Scientist: The target is peptide deformylase from Alphaproteobacteria, the enzyme that removes the formyl group from new proteins. Its sequence is: MRGGRKGCGAGTPPAGVFWEQRRGRRIAICGRLDYVKGMTKRTILIHPDPRLKAIAAAVEDSGDDLRALAEDMLETMYHAPGIGLAAPQIGIGQRLIVMDCVKEEGEAPRPLAMLNPRVIAASDETSVYEEGCLSIPDQYADVTRPAEVEVAWMDVDGSAKSEVFTGLWATCVQHEIDHLDGKLFIDYLKPLKRQMITRKMQKLKRELARP

The binder is a nanobody that starts as: QVQLQESGGGLVQAGGSLTLSCAVSGLTDRINFMGWFRQAPGKEREFVAAINTFRDKTYYTDSVKGRFTISRDNAKNTVFLQMNSLKPEDTAVYYCAAKYFSFFFSPYRPKNYDYWGQGTQVTVSS

Computed backbone of the complex, before any changes:
Amino acid sequence: MRGGRKGCGAGTPPAGVFWEQRRGRRIAICGRLDYVKGMTKRTILIHPDPRLKAIAAAVEDSGDDLRALAEDMLETMYHAPGIGLAAPQIGIGQRLIVMDCVKEEGEAPRPLAMLNPRVIAASDETSVYEEGCLSIPDQYADVTRPAEVEVAWMDVDGSAKSEVFTGLWATCVQHEIDHLDGKLFIDYLKPLKRQMITRKMQKLKRELARP
Amino acid sequence: QVQLQESGGGLVQAGGSLTLSCAVSGLTDRINFMGWFRQAPGKEREFVAAINTFRDKTYYTDSVKGRFTISRDNAKNTVFLQMNSLKPEDTAVYYCAAKYFSFFFSPYRPKNYDYWGQGTQVTVSS
Repeated sequence: MRGGRKGCGAGTPPAGVFWEQRRGRRIAICGRLDYVKGMTKRTILIHPDPRLKAIAAAVEDSGDDLRALAEDMLETMYHAPGIGLAAPQIGIGQRLIVMDCVKEEGEAPRPLAMLNPRVIAASDETSVYEEGCLSIPDQYADVTRPAEVEVAWMDVDGSAKSEVFTGLWATCVQHEIDHLDGKLFIDYLKPLKRQMITRKMQKLKRELARP
Repeated sequence: QVQLQESGGGLVQAGGSLTLSCAVSGLTDRINFMGWFRQAPGKEREFVAAINTFRDKTYYTDSVKGRFTISRDNAKNTVFLQMNSLKPEDTAVYYCAAKYFSFFFSPYRPKNYDYWGQGTQVTVSS
């Protein structure tokens, strides 16, 4: 993705602002028509689901299939909307995450797709963010994490990358890597609070399953 | 640029009702929460209510549950706060706010909101 926008899924969700750079299907424009191959919106799993707790398998090679998956995940992330998404959240047990934490209006989007991301260094300094998750709707809690992390990964083109992340990016990348290890942000909470959130999600899932 | 304009404030007797409106203009597609906050003299801005613009799920601070209702009109990009059974403690400047970005951040904290209106005064007399 370049210039960010606007996947489709516009059948239901609002699309206008994010669609200022639309590139999809029916589409107006946000100055551009939005479409790319692999821009299929995926269903995001809701906790509890065993696939969210499984350890994702390492990816051994990059290729057109993984590139297309990353594009689907970015589309899914943007339409939710979210700032990150891990493949287990759409039922795919591979070590792939996507993120875009650009917040400033007027800054170009920075979609990032990471194969086999891992933290290779972490600061002693910590930060606290009140986190949410697309797989745990309407629930938020304070989570403490290293304030700065260095992450190594393979890009979808096969090249090795590393970067030091700070601020929101540091929190987001650690949150998404946790998904690859079957770890949800609620796993940092005391057992009673985690259990209460899980019961709320079970209720939500029953409601969503009704015709 | 997103712009927010509140209206509907005023003076009302205790037990009365008032409806606040917030007109939203600009690039609104990425607004994931609309919220109402209030600030009484000498106090910090506090959360009142929010609505998830994608699913219309609503959130309220405890002191207003059952009395206030947040809603919106998608066609007009307008958010409403219906305030019933008003009390003198509800006296404050009420601010509309828009949260632009993602559902990663909660709707409860002023620091998580990116755009703010100018505020409208609500005064509840005994």

Which site are we looking at?

Colleague: It includes the target's loop residues Pro81 to Ile83 and Gly132 to Leu134, helical Leu168 and His175, and charged residues such as Lys103 and Glu130. Numbering runs sequentially along each chain, with no antibody scheme. Every structure and outcome here is predicted, not measured.

Scientist: What does the first round, F54A in CDR2, do?

Colleague: The starting design has no reliable placement, so binder Phe54 has no assignable partners. The edit ranks lower. The alanine version is just as unsettled, so contacts cannot explain the loss.

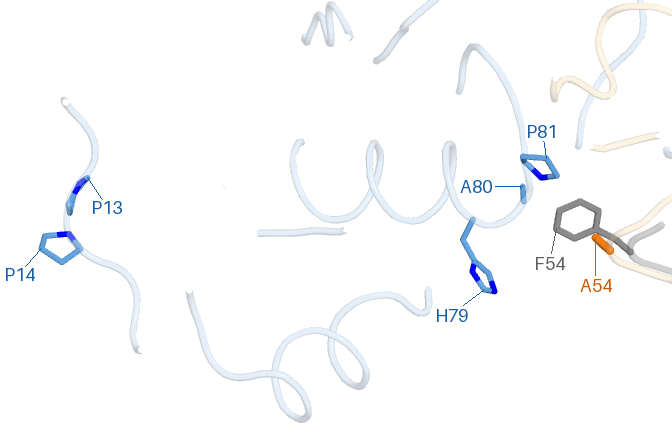
F54A near target Pro13, Pro14 and His79 to Pro81, with the old side chain gray, the new one orange and target residues blue. Only one of the repeated predictions is pictured each time, with dashes for its possible hydrogen bonds; the description keeps to bonds found in a majority of the models.

Scientist: And Y100W, in CDR3?

Colleague: Binder Tyr100 likewise has no trustworthy contacts. The predicted effect is negative, and the larger ring leaves the docking unresolved.

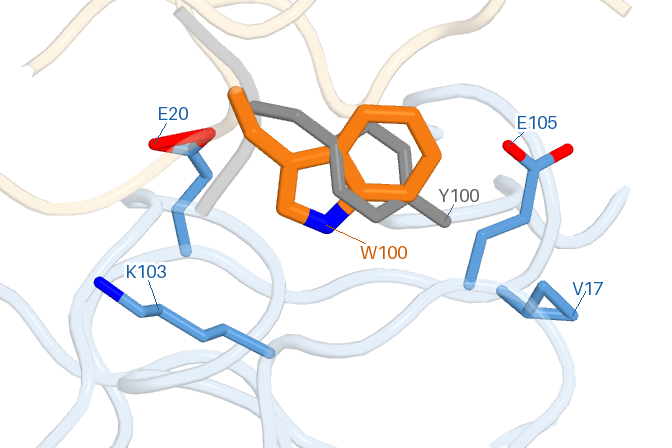
Y100W with target Val17, Glu20, Lys103 and Glu105.

Scientist: What about K57Y, in CDR2?

Colleague: The partners of binder Lys57 are uncertain too. With an aromatic ring replacing its charge, the design is less likely to bind, by the model. No clear binding mode emerges, and the starting design remains the incumbent.

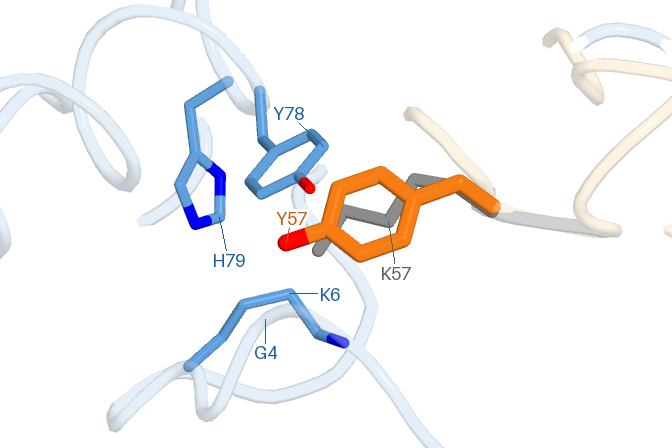
K57Y, with the old binder laid onto the new pose, near target Gly4, Lys6, Tyr78 and His79.

Scientist: What happens with F105G, in CDR3?

Colleague: It removes the side chain of binder Phe105, which has no defined contacts. Predicted affinity increases greatly, and this becomes the incumbent. The nanobody now has a definite pose, with Gly105 hydrogen-bonded to target Glu130, backbone to backbone. Glycine probably allows a close approach or a loop shape that the ring prevents.

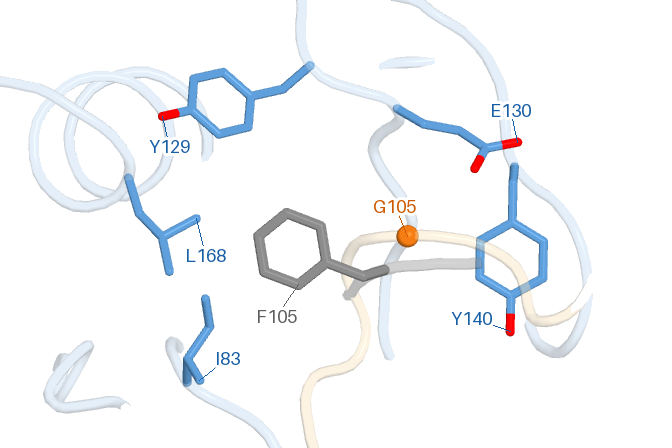
F105G with target Ile83, Tyr129, Glu130, Tyr140 and Leu168.

Scientist: And G105R at the same position?

Colleague: Binder Gly105 has that backbone bond to target Glu130. Arginine ranks far lower, and the placement becomes unreliable again. Two chemically different large residues both fare badly here, which suggests a need for glycine's small size or flexibility.

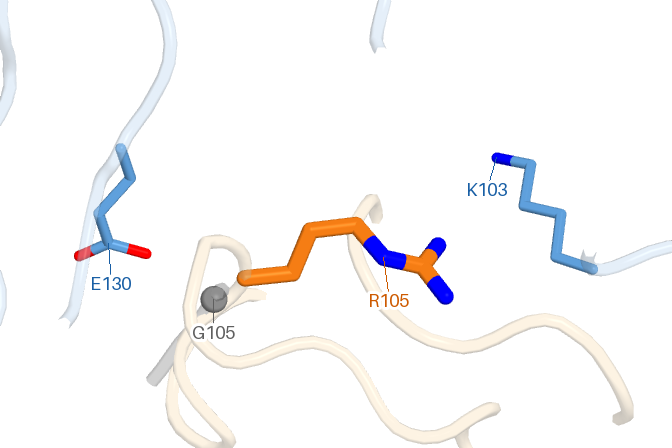
G105R with target Lys103 and Glu130.

Scientist: How does R109H fare, further along CDR3?

Colleague: Binder Arg109 lies against target Glu130 and forms salt bridges with it and Asp142. The edit is predicted to destabilize the complex severely. Histidine only grazes Glu130, and new contacts from binder Phe101 and Phe104 to target Ile83 do not compensate. Shorter and mostly neutral, histidine probably cannot bridge these acids.

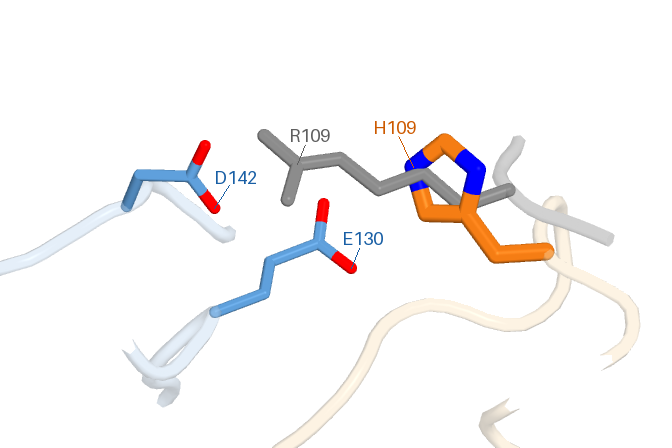
R109H with target Glu130 and Asp142.

Scientist: What does Y100H do?

Colleague: In the incumbent, binder Tyr100 rests on target Lys103 and hydrogen-bonds to its backbone. Predicted affinity is about the same, so tyrosine stays. Histidine preserves both interactions, which may be why it serves equally well.

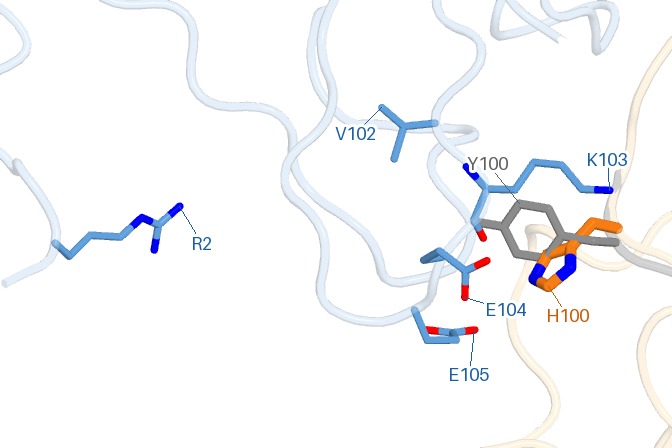
Y100H with target Arg2 and Val102 to Glu105.

Scientist: And R55D, a charge reversal in CDR2?

Colleague: Binder Arg55 only brushes target Ala80. The predicted effect is neutral, and the edit is not kept. The pose moves, with Asp55 skimming target Gly3 and binder Phe104 meeting target Ile83. Position 55 seems too peripheral for its charge to matter.

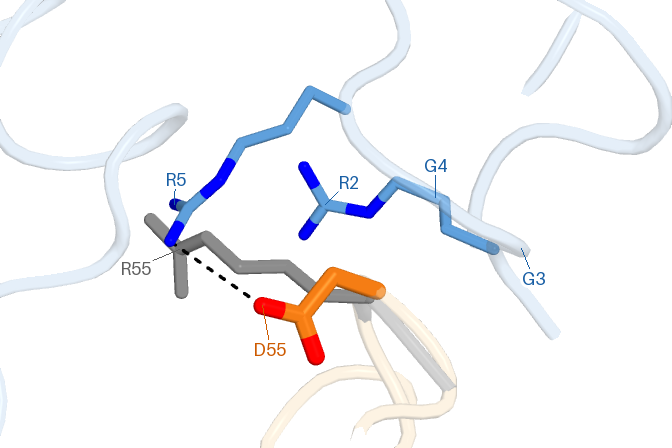
R55D, with the old binder laid onto the new pose, near target Arg2 to Arg5.

Scientist: What about Y100L?

Colleague: Binder Tyr100 again starts with its packing and hydrogen bond at target Lys103. Leucine ranks about level, leaving the incumbent in place. In a shifted pose it keeps the packing without the bond, so the bond looks dispensable. Tryptophan's earlier loss comes from a design with no settled pose and is hard to compare.

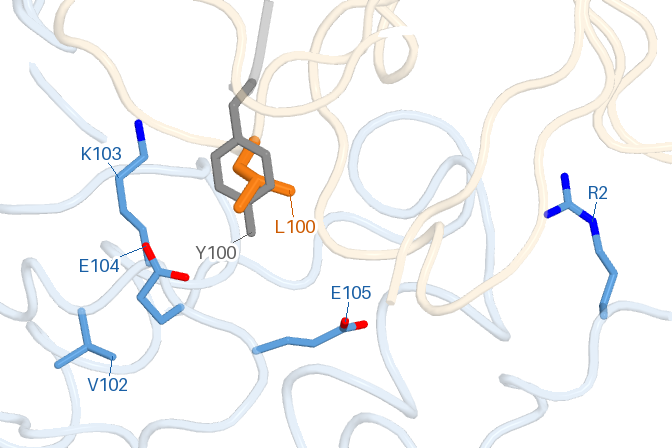
Y100L with target Arg2 and Val102 to Glu105.

Scientist: How does the round with S106D, in CDR3, go?

Colleague: Binder Ser106 hydrogen-bonds to target Glu130 through both backbone and side chain, and sits against target Tyr140. The predicted effect is strongly negative. No dependable pose remains, plausibly because aspartate replaces a hydrogen-bond donor with a negative charge beside Glu130.

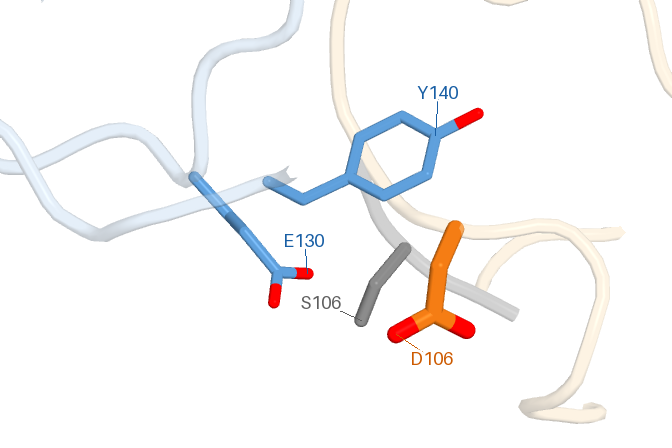
S106D with target Glu130 and Tyr140.

Scientist: And S102W, in the same loop?

Colleague: Binder Ser102 touches target Ile83. Predicted affinity decreases. Tryptophan retains that contact and also reaches target Lys103, so the contacts do not explain the loss, though its bulk might strain the loop.

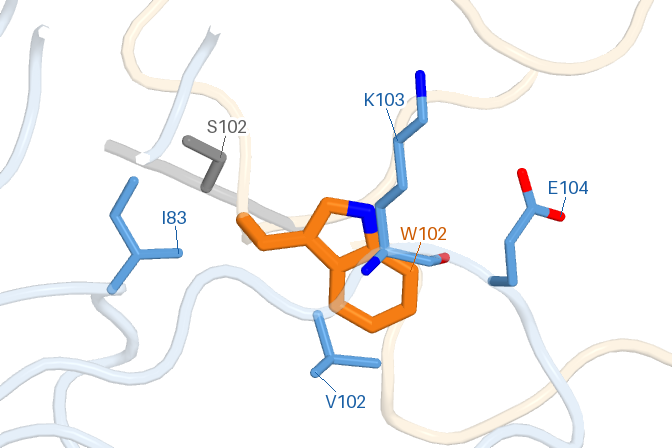
S102W with target Ile83 and Val102 to Glu104.

Scientist: What does F103N do next door?

Colleague: Binder Phe103 lies against target Gly82 to Gly84 and Gly132 to Leu134. The edit is predicted to stabilize the complex and joins F105G in the incumbent. Asn103 keeps contact with Gly82 and Leu134 and hydrogen-bonds to the backbone of target Ile83, while binder Phe104 gains packing against Ile83. A small amide may suit this exposed backbone better than a ring does.

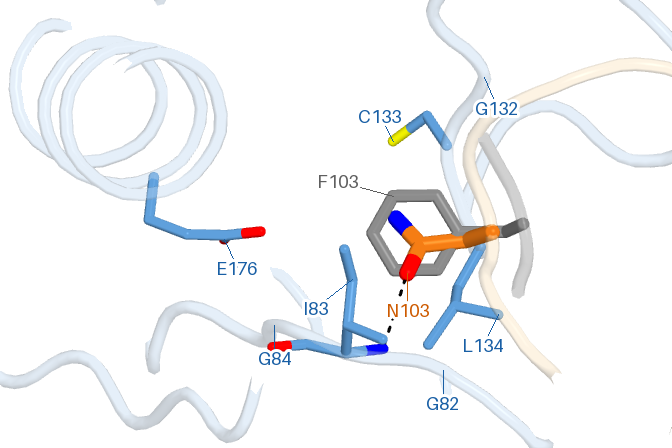
F103N with target Gly82 to Gly84, Gly132 to Leu134 and Glu176.

Scientist: And N103Y from there?

Colleague: Binder Asn103 has those contacts with target Gly82, Ile83 and Leu134. Tyrosine ranks lower, so asparagine stays. The ring recovers phenylalanine's contacts, adds target His175, and the residue hydrogen-bonds to target Gly132 and Glu176. But the Ile83 bond goes, the pose moves, and binder Tyr115 loses its bond to target Glu105. Accommodating a ring here may cost more than its contacts return.

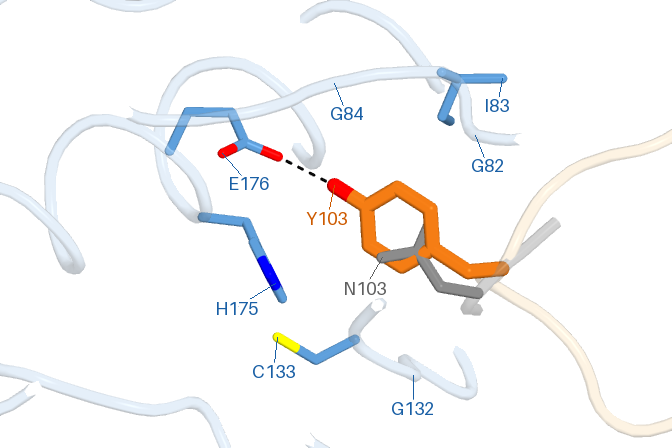
N103Y with target Gly82 to Gly84, Gly132, Cys133, His175 and Glu176.

Scientist: What about F104V, also in CDR3?

Colleague: Binder Phe104 nestles among target Ile83, Glu131, Gly132, Leu168, Thr171, Cys172 and His175. The valine design is less likely to bind, by the model. Valine reaches only Ile83 and Leu168. The binder repositions and its Asn103 loses its contacts, although its Tyr100 picks up target Glu105. Valine is probably too small to fill the pocket and anchor the loop.

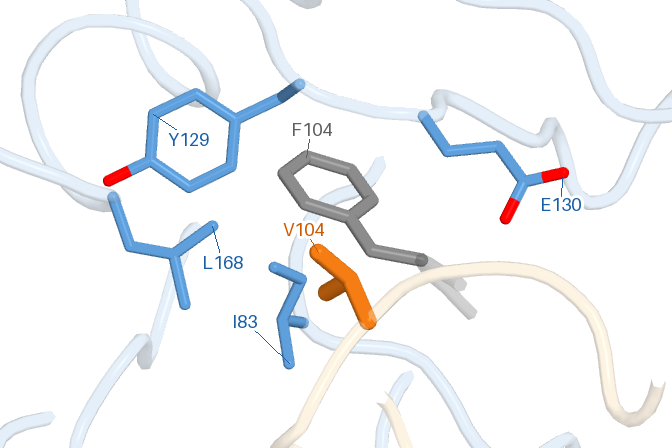
F104V, with the old binder laid onto the new pose, near target Ile83, Tyr129, Glu130 and Leu168.

Scientist: How does D29G, in CDR1, fare?

Colleague: Binder Asp29 has no lasting contact with the target. Predicted affinity is essentially unchanged, and the incumbent stands. Gly29 grazes target Val17, binder Leu27 engages target Glu105, and binder Tyr100 meets target Glu104, apparently with little net benefit.

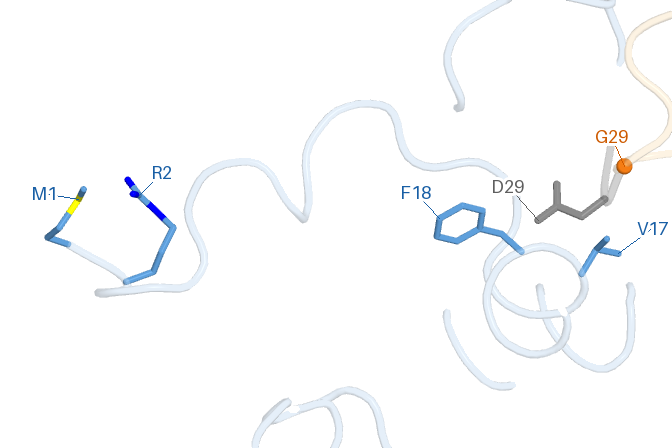
D29G with target Met1, Arg2, Val17 and Phe18.

Scientist: And F104T?

Colleague: Binder Phe104 occupies the pocket between target Ile83 and the helix bearing Leu168 and His175. The predicted effect is negative. Threonine touches only Ile83 and the pose changes. Binder Asn103 loses target Gly82 and its Ile83 bond, while binder Tyr100 trades packing on target Lys103 for a bond to Glu105. Since nonpolar valine and polar threonine both fall short, the missing ring is the likely cause.

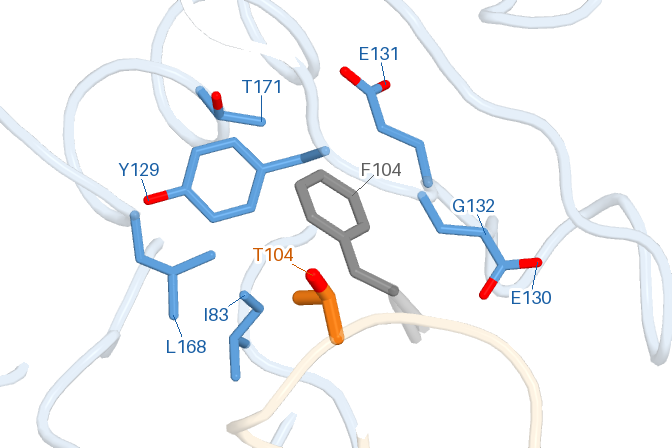
F104T with target Ile83, Tyr129 to Gly132, Leu168 and Thr171.

Scientist: Which design comes out best overall?

Colleague: F105G/F103N, which ranks far higher than the start and has a confidently predicted interface. Its sequence is: QVQLQESGGGLVQAGGSLTLSCAVSGLTDRINFMGWFRQAPGKEREFVAAINTFRDKTYYTDSVKGRFTISRDNAKNTVFLQMNSLKPEDTAVYYCAAKYFSNFGSPYRPKNYDYWGQGTQVTVSS

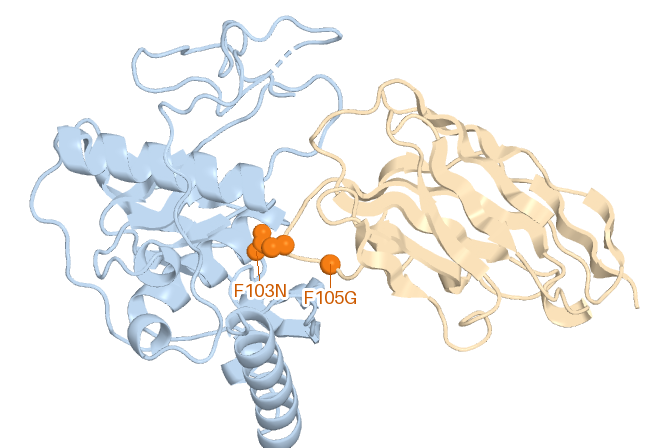
The whole final complex, with the target pale blue, the binder pale orange and the side chains changed by F105G/F103N as orange spheres.

Scientist: So what does this target want from a binder?

Colleague: The predictions favor an interface carried by CDR3. Binder Phe104 supplies a large ring for the pocket, and Asn103 a small amide for the backbone of target Ile83. Around target Glu130, they favor glycine at binder position 105, serine's hydroxyl at 106 and a long positive side chain at 109 that also reaches target Asp142.

In support, binder Phe54 rests on target Pro81 and binder Lys57 pairs with target Asp138, though neither is varied in the settled pose. Binder positions 29 and 55 look tolerant, and 100 accepts histidine or leucine. The predictions disfavor bulk at 102 or 105, aromatic rings at 103, small side chains at 104, an acid at 106 and loss of the arginine at 109.